Q: The target is a 2Fe-2S ferredoxin from Nitrospirota, possibly a single domain of the protein.

Its sequence is: MSMPHVTFLHSQGRSGSVPRNTTLLDAAKELGFPLNHDCGGNASCTTCRVEVQSGGEHLSEIDFEEQDLLDREALSEPWHRLGCQAKVLGDVIVKVPETKWAAPTTEKSEAQGVDIR

The starting design is a 73-residue minibinder: HIKMMKKIVKILIKILEKIYKKIMNYLKSTGLASPEERYYIKRIFYREKRKLQRILERLDKLEKKLKKKKNHN

Where do they meet?

A: The site includes a helical stretch of the target bearing F64, Q67, D68 and D71, loops around G56, I62 and P78, and a strand around V52. The binder lays its second helix across it. All structures and effects on binding here are computed estimates, untested by experiment.

Q: Does the binder mutation R47P improve complementarity with the target?

A: No, predicted binding worsens greatly. In the template, meaning the best design so far, R47 rests against target Q67 and S76 and hydrogen-bonds to the S76 backbone. Proline cannot donate that bond and may distort the helix, and the variant has no reliable placement.

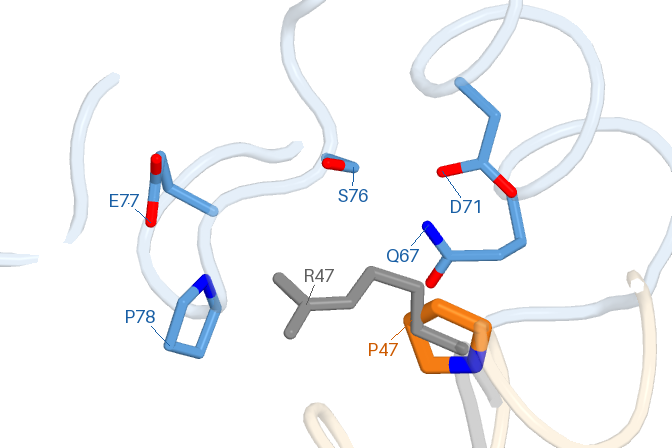
R47P, with the old side chain gray, the new one orange, and target Q67, S76 and P78 blue. Here and below, any dashes link polar atoms that lie close in one sampled model; the text goes by what most predictions agree on, which may be fewer bonds.

Q: Is Y46H deleterious to binding?

A: Yes, it is predicted to be severely so. Y46, on the second helix, touches target I62, D63, F64 and Q67 and hydrogen-bonds to the F64 backbone. Histidine keeps only I62 and Q67, probably because it is shorter. A new contact between binder Y39 and target V52 does not compensate.

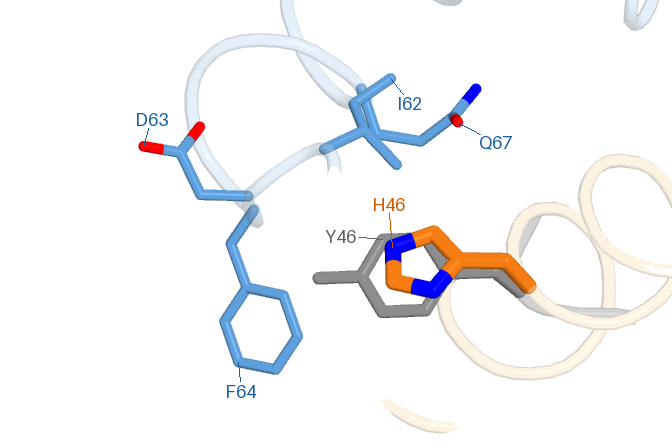
Y46H beside target I62, D63, F64 and Q67.

Q: Is binding lost with R47L?

A: Yes, modeled binding declines sharply, and no dependable complex emerges. Leucine suits a helix but cannot hydrogen-bond to target S76, suggesting that a hydrophobic helix former is not enough here.

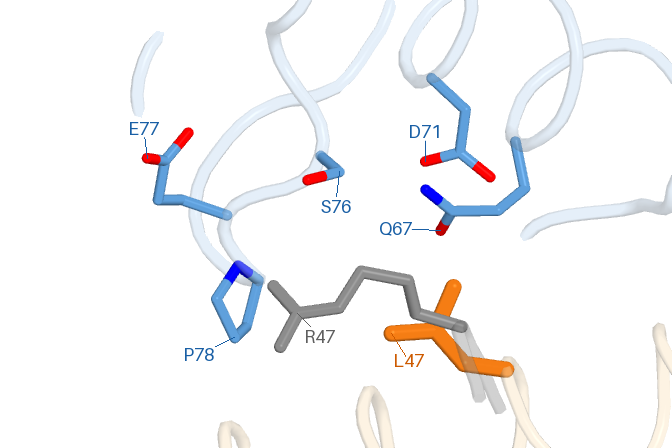
R47L near target Q67, S76 and P78.

Q: Does R54Q improve binding, or is it a liability?

A: It is a major predicted liability. R54, farther along the helix, forms salt bridges with target D68 and D71. Neutral glutamine cannot balance that acidic pair, which may be why the variant's position becomes uncertain.

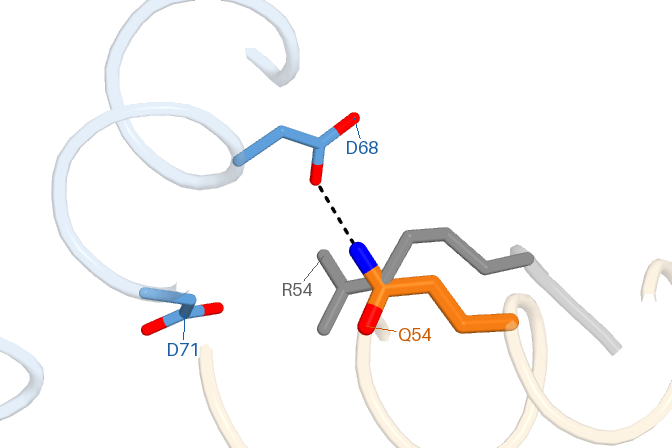
R54Q beside target D68 and D71.

Q: Does R50I improve the fit at the interface?

A: No, computed binding is far worse. R50 lies against target F64 and Q67 and forms a salt bridge with D68. Isoleucine has neither its reach nor its charge, and the variant cannot be placed with confidence.

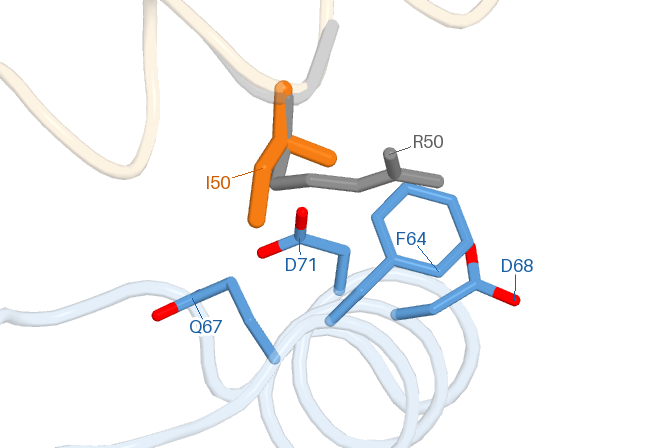
R50I near target F64, Q67, D68 and D71.

Q: Is R47N deleterious?

A: Yes, strongly, in the prediction, which finds no clear binding mode. Asparagine can donate hydrogen bonds, but is probably too short to reach the target's S76 backbone as arginine does.

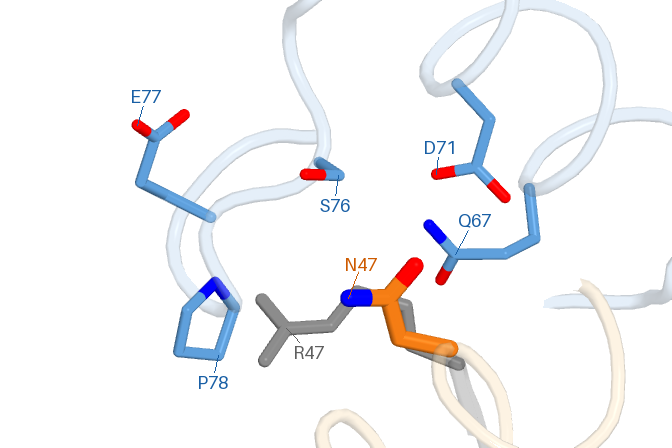
R47N near target Q67, S76 and P78.

Q: Is binding lost with R47Q?

A: Yes, it is expected to fall steeply, again without a trustworthy arrangement. Glutamine is a carbon longer than asparagine, yet apparently still cannot replace arginine against target Q67 and S76. Length, charge or both may matter.

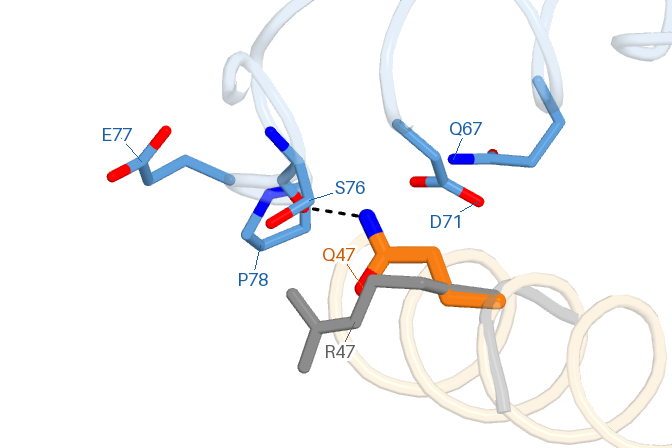
R47Q near target Q67, S76 and P78.

Q: Is R50N an improvement or a liability?

A: It is modeled as a serious liability, leaving the binder's orientation unresolved. Asparagine cannot form the salt bridge to target D68 and likely offers less surface to F64.

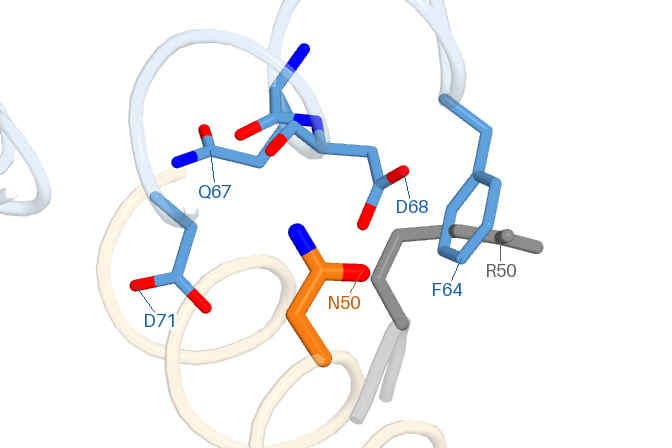
R50N near target F64, Q67, D68 and D71.

Q: Does Y39R improve complementarity?

A: No, predicted binding worsens drastically. Y39, early in the second helix, covers target G56 and E57. Arginine might seem a good partner for glutamate, but gives no convincing complex. A flat ring may fit better over the backbone that glycine leaves exposed.

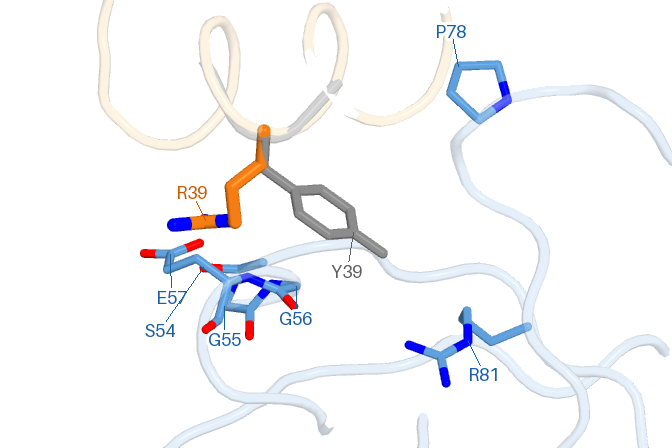
Y39R, overlaid on the template's pose, near target G56, E57 and R81.

Q: Is R50Q harmful to binding?

A: Yes, the computed penalty is large, and the docking is uncertain. Glutamine retains some of arginine's length and polarity, so the missing charge opposite target D68 is a plausible cause.

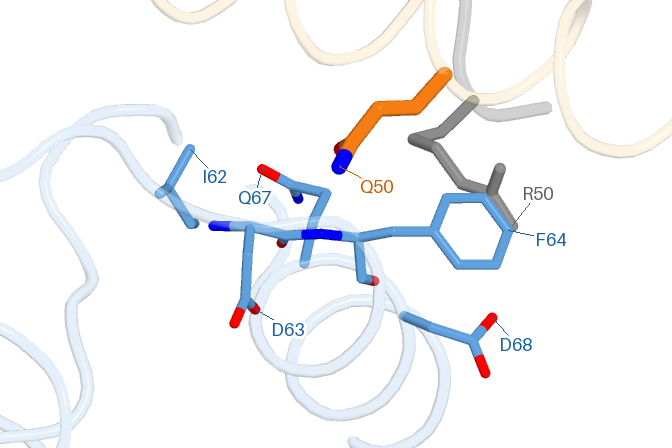
R50Q near target F64, Q67 and D68.

Q: Is binding lost with Y40F?

A: No, a gain is predicted, and this variant becomes the template. Binder Y40 sits against target P78 and W79 and hydrogen-bonds to the V52 backbone. Phenylalanine keeps the ring contacts and gives up the bond. Perhaps the hydroxyl does not repay the cost of leaving water, though the contacts alone do not explain the gain.

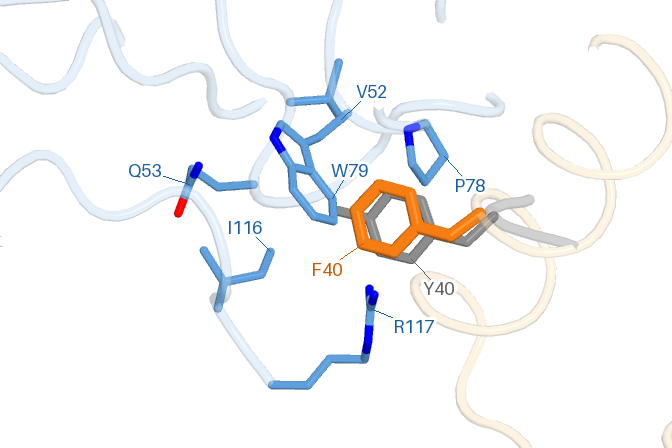
Y40F beside target V52, P78 and W79.

Q: Does F40R improve on that template, or is it a liability?

A: Neither; it is about neutral in the model, so F40 stays. Arginine keeps the contacts with target P78 and W79 and restores the bond to V52. All three residues tried here share that packing, while the bond does not track the outcome.

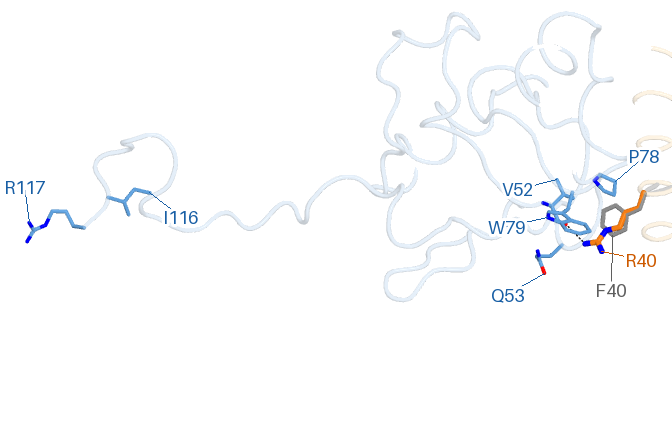
F40R beside target V52, P78 and W79.

Q: Does Y46I make the surfaces more complementary?

A: No, predicted binding worsens. Isoleucine touches only target I62, losing D63, Q67 and the hydrogen bond to the F64 backbone. Like histidine, it seems too small to span the patch that tyrosine covers.

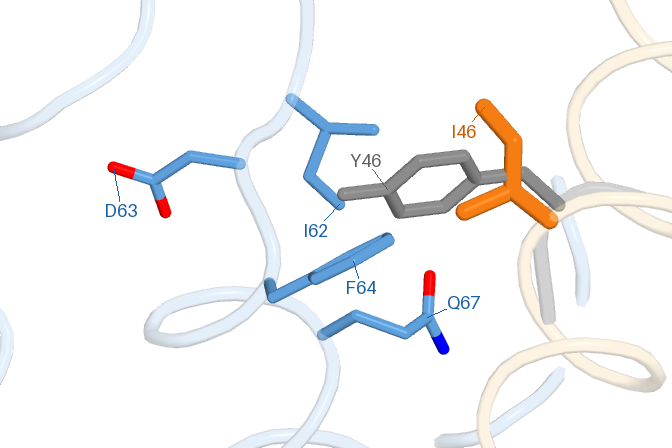
Y46I beside target I62, D63, F64 and Q67.

Q: Is R47N deleterious with F40 in place?

A: Yes, the expected loss is again severe, with no reliable bound structure. The gain at position 40 apparently cannot make up for arginine's hold on target Q67 and S76.

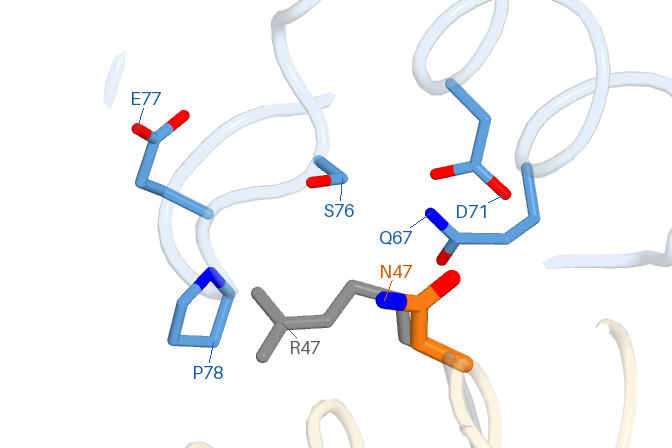
R47N near target Q67, S76 and P78.

Q: Is binding lost with E36T?

A: No, modeled binding improves, and T36 joins the template. Near the start of the second helix, E36 touches and hydrogen-bonds to target S54, whereas threonine only touches it. Removing a negative charge near an acidic surface may help, but that is an inference.

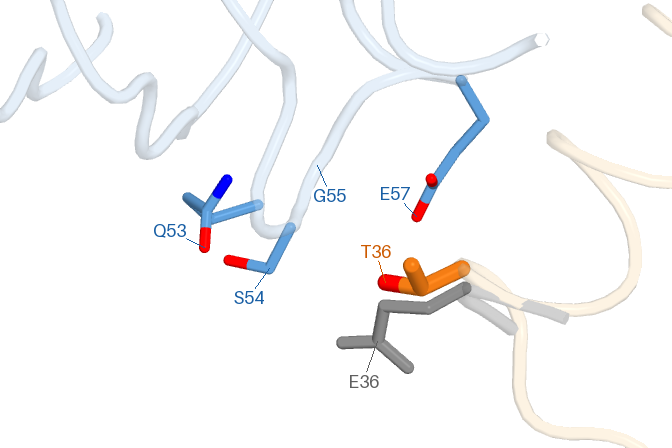
E36T near target S54, G55 and E57.

Q: Does R50D help binding, or is it a liability?

A: It is a heavy predicted liability. Aspartate still touches target F64 and Q67, but trades the salt bridge for likely repulsion from D68 and D71, and binder R54 loses its packing against D71. New contacts, from binder Y46 to the target's I62 backbone and binder Q53 to target F64, do not offset this.

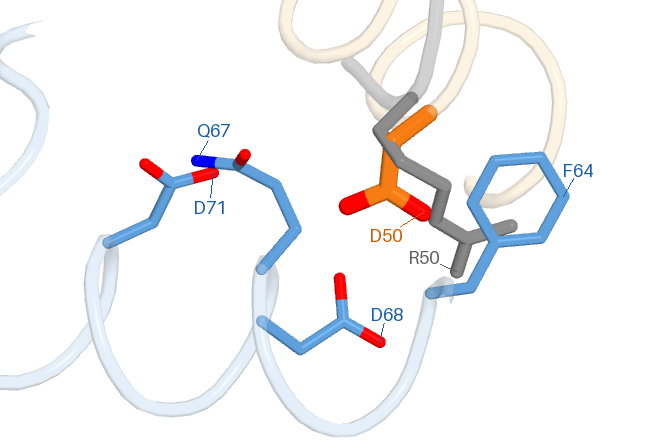
R50D near target F64, Q67, D68 and D71.

Q: Does P35A improve complementarity?

A: No, computed binding is essentially unchanged, and the template keeps P35. Either residue only grazes target E57 at the edge of the interface, so little seems to be at stake.

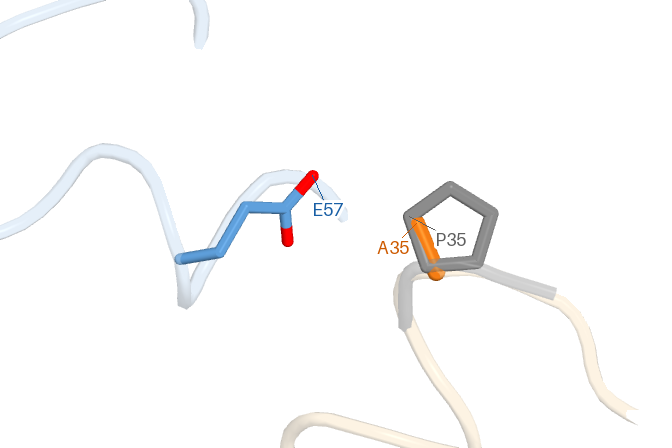
P35A near target E57.

Q: Is H1D deleterious?

A: No, it is predicted to be advantageous, and D1 enters the template. This position is in the binder's N-terminal loop, where neither residue makes lasting contact with the target, so the interface offers no explanation.

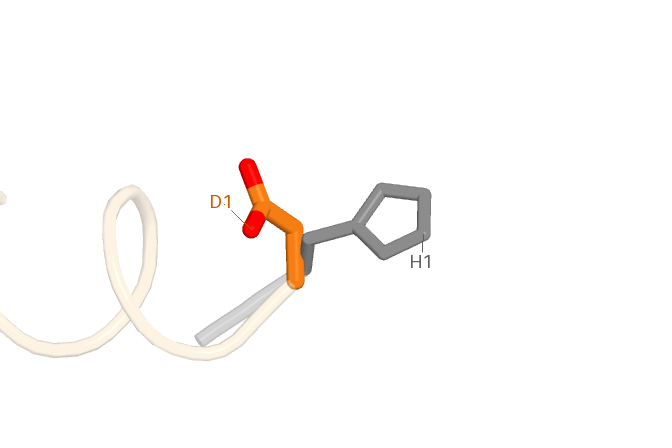
H1D, with no target residue close enough to be drawn.

Q: Is binding lost with R43K?

A: Yes, predicted binding declines, so R43 stays. Both residues lie against target I62 and P78 and hydrogen-bond to the P78 and H80 backbones. Lysine even avoids arginine's close approach to positively charged target R81, and binder Y39 gains contact with target V52. These contacts do not explain the loss, though arginine's flat guanidinium group may bond with better geometry.

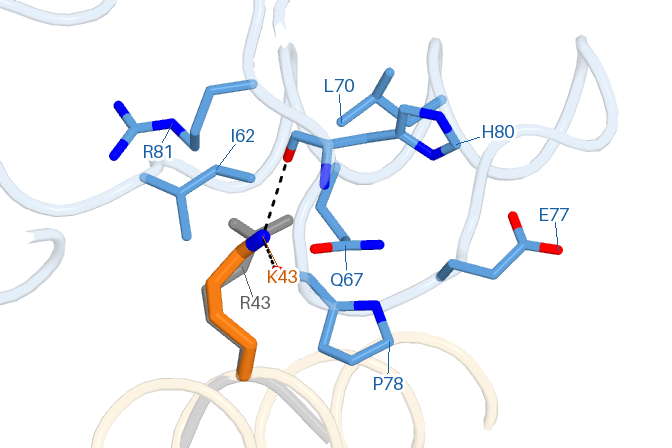
R43K near target I62, P78, H80 and R81.

Q: Which design is best overall?

A: The one carrying H1D, E36T and Y40F, which is predicted to bind far better than the start, with a confidently modeled interface.

Its sequence is: DIKMMKKIVKILIKILEKIYKKIMNYLKSTGLASPTERYFIKRIFYREKRKLQRILERLDKLEKKLKKKKNHN

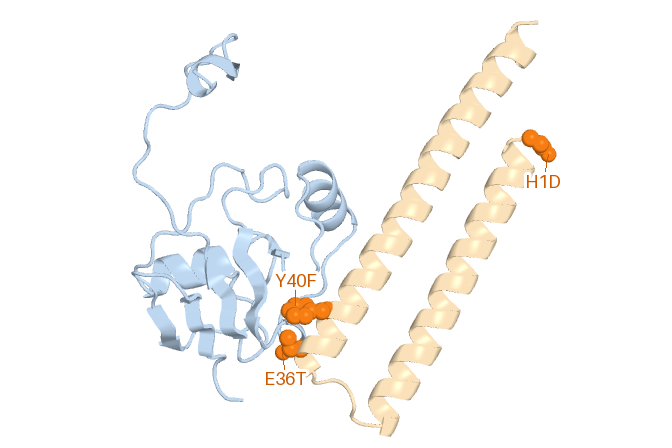
The final complex, with the target pale blue, the binder pale orange, and side chains that differ from the start as orange spheres.

Q: What does this target want from a binder?

A: The predictions favor a helix presenting arginines and aromatic rings. Binder R50 and R54 supply positive charge to the target's acidic D68 and D71 patch, while binder R43 and R47 reach the target backbone at S76, P78 and H80. Binder Y46 spans target I62 to Q67, and binder Y39 covers target G56 and E57.

Position 40 calls for a side chain that packs against target P78 and W79. Phenylalanine, which also touches target V52 in the final design, fares better than tyrosine and about as well as arginine. Binder K42 pairs with target E61 and binder I44 touches target P78, though no variant tests either. Away from the center, the predictions prefer threonine at 36 and, for unclear reasons, aspartate at 1.

They disfavor shortening or neutralizing the arginines at 47, 50 and 54, using even lysine at 43, placing an acid opposite target D68 and D71, and swapping Y39 for arginine or Y46 for a smaller residue.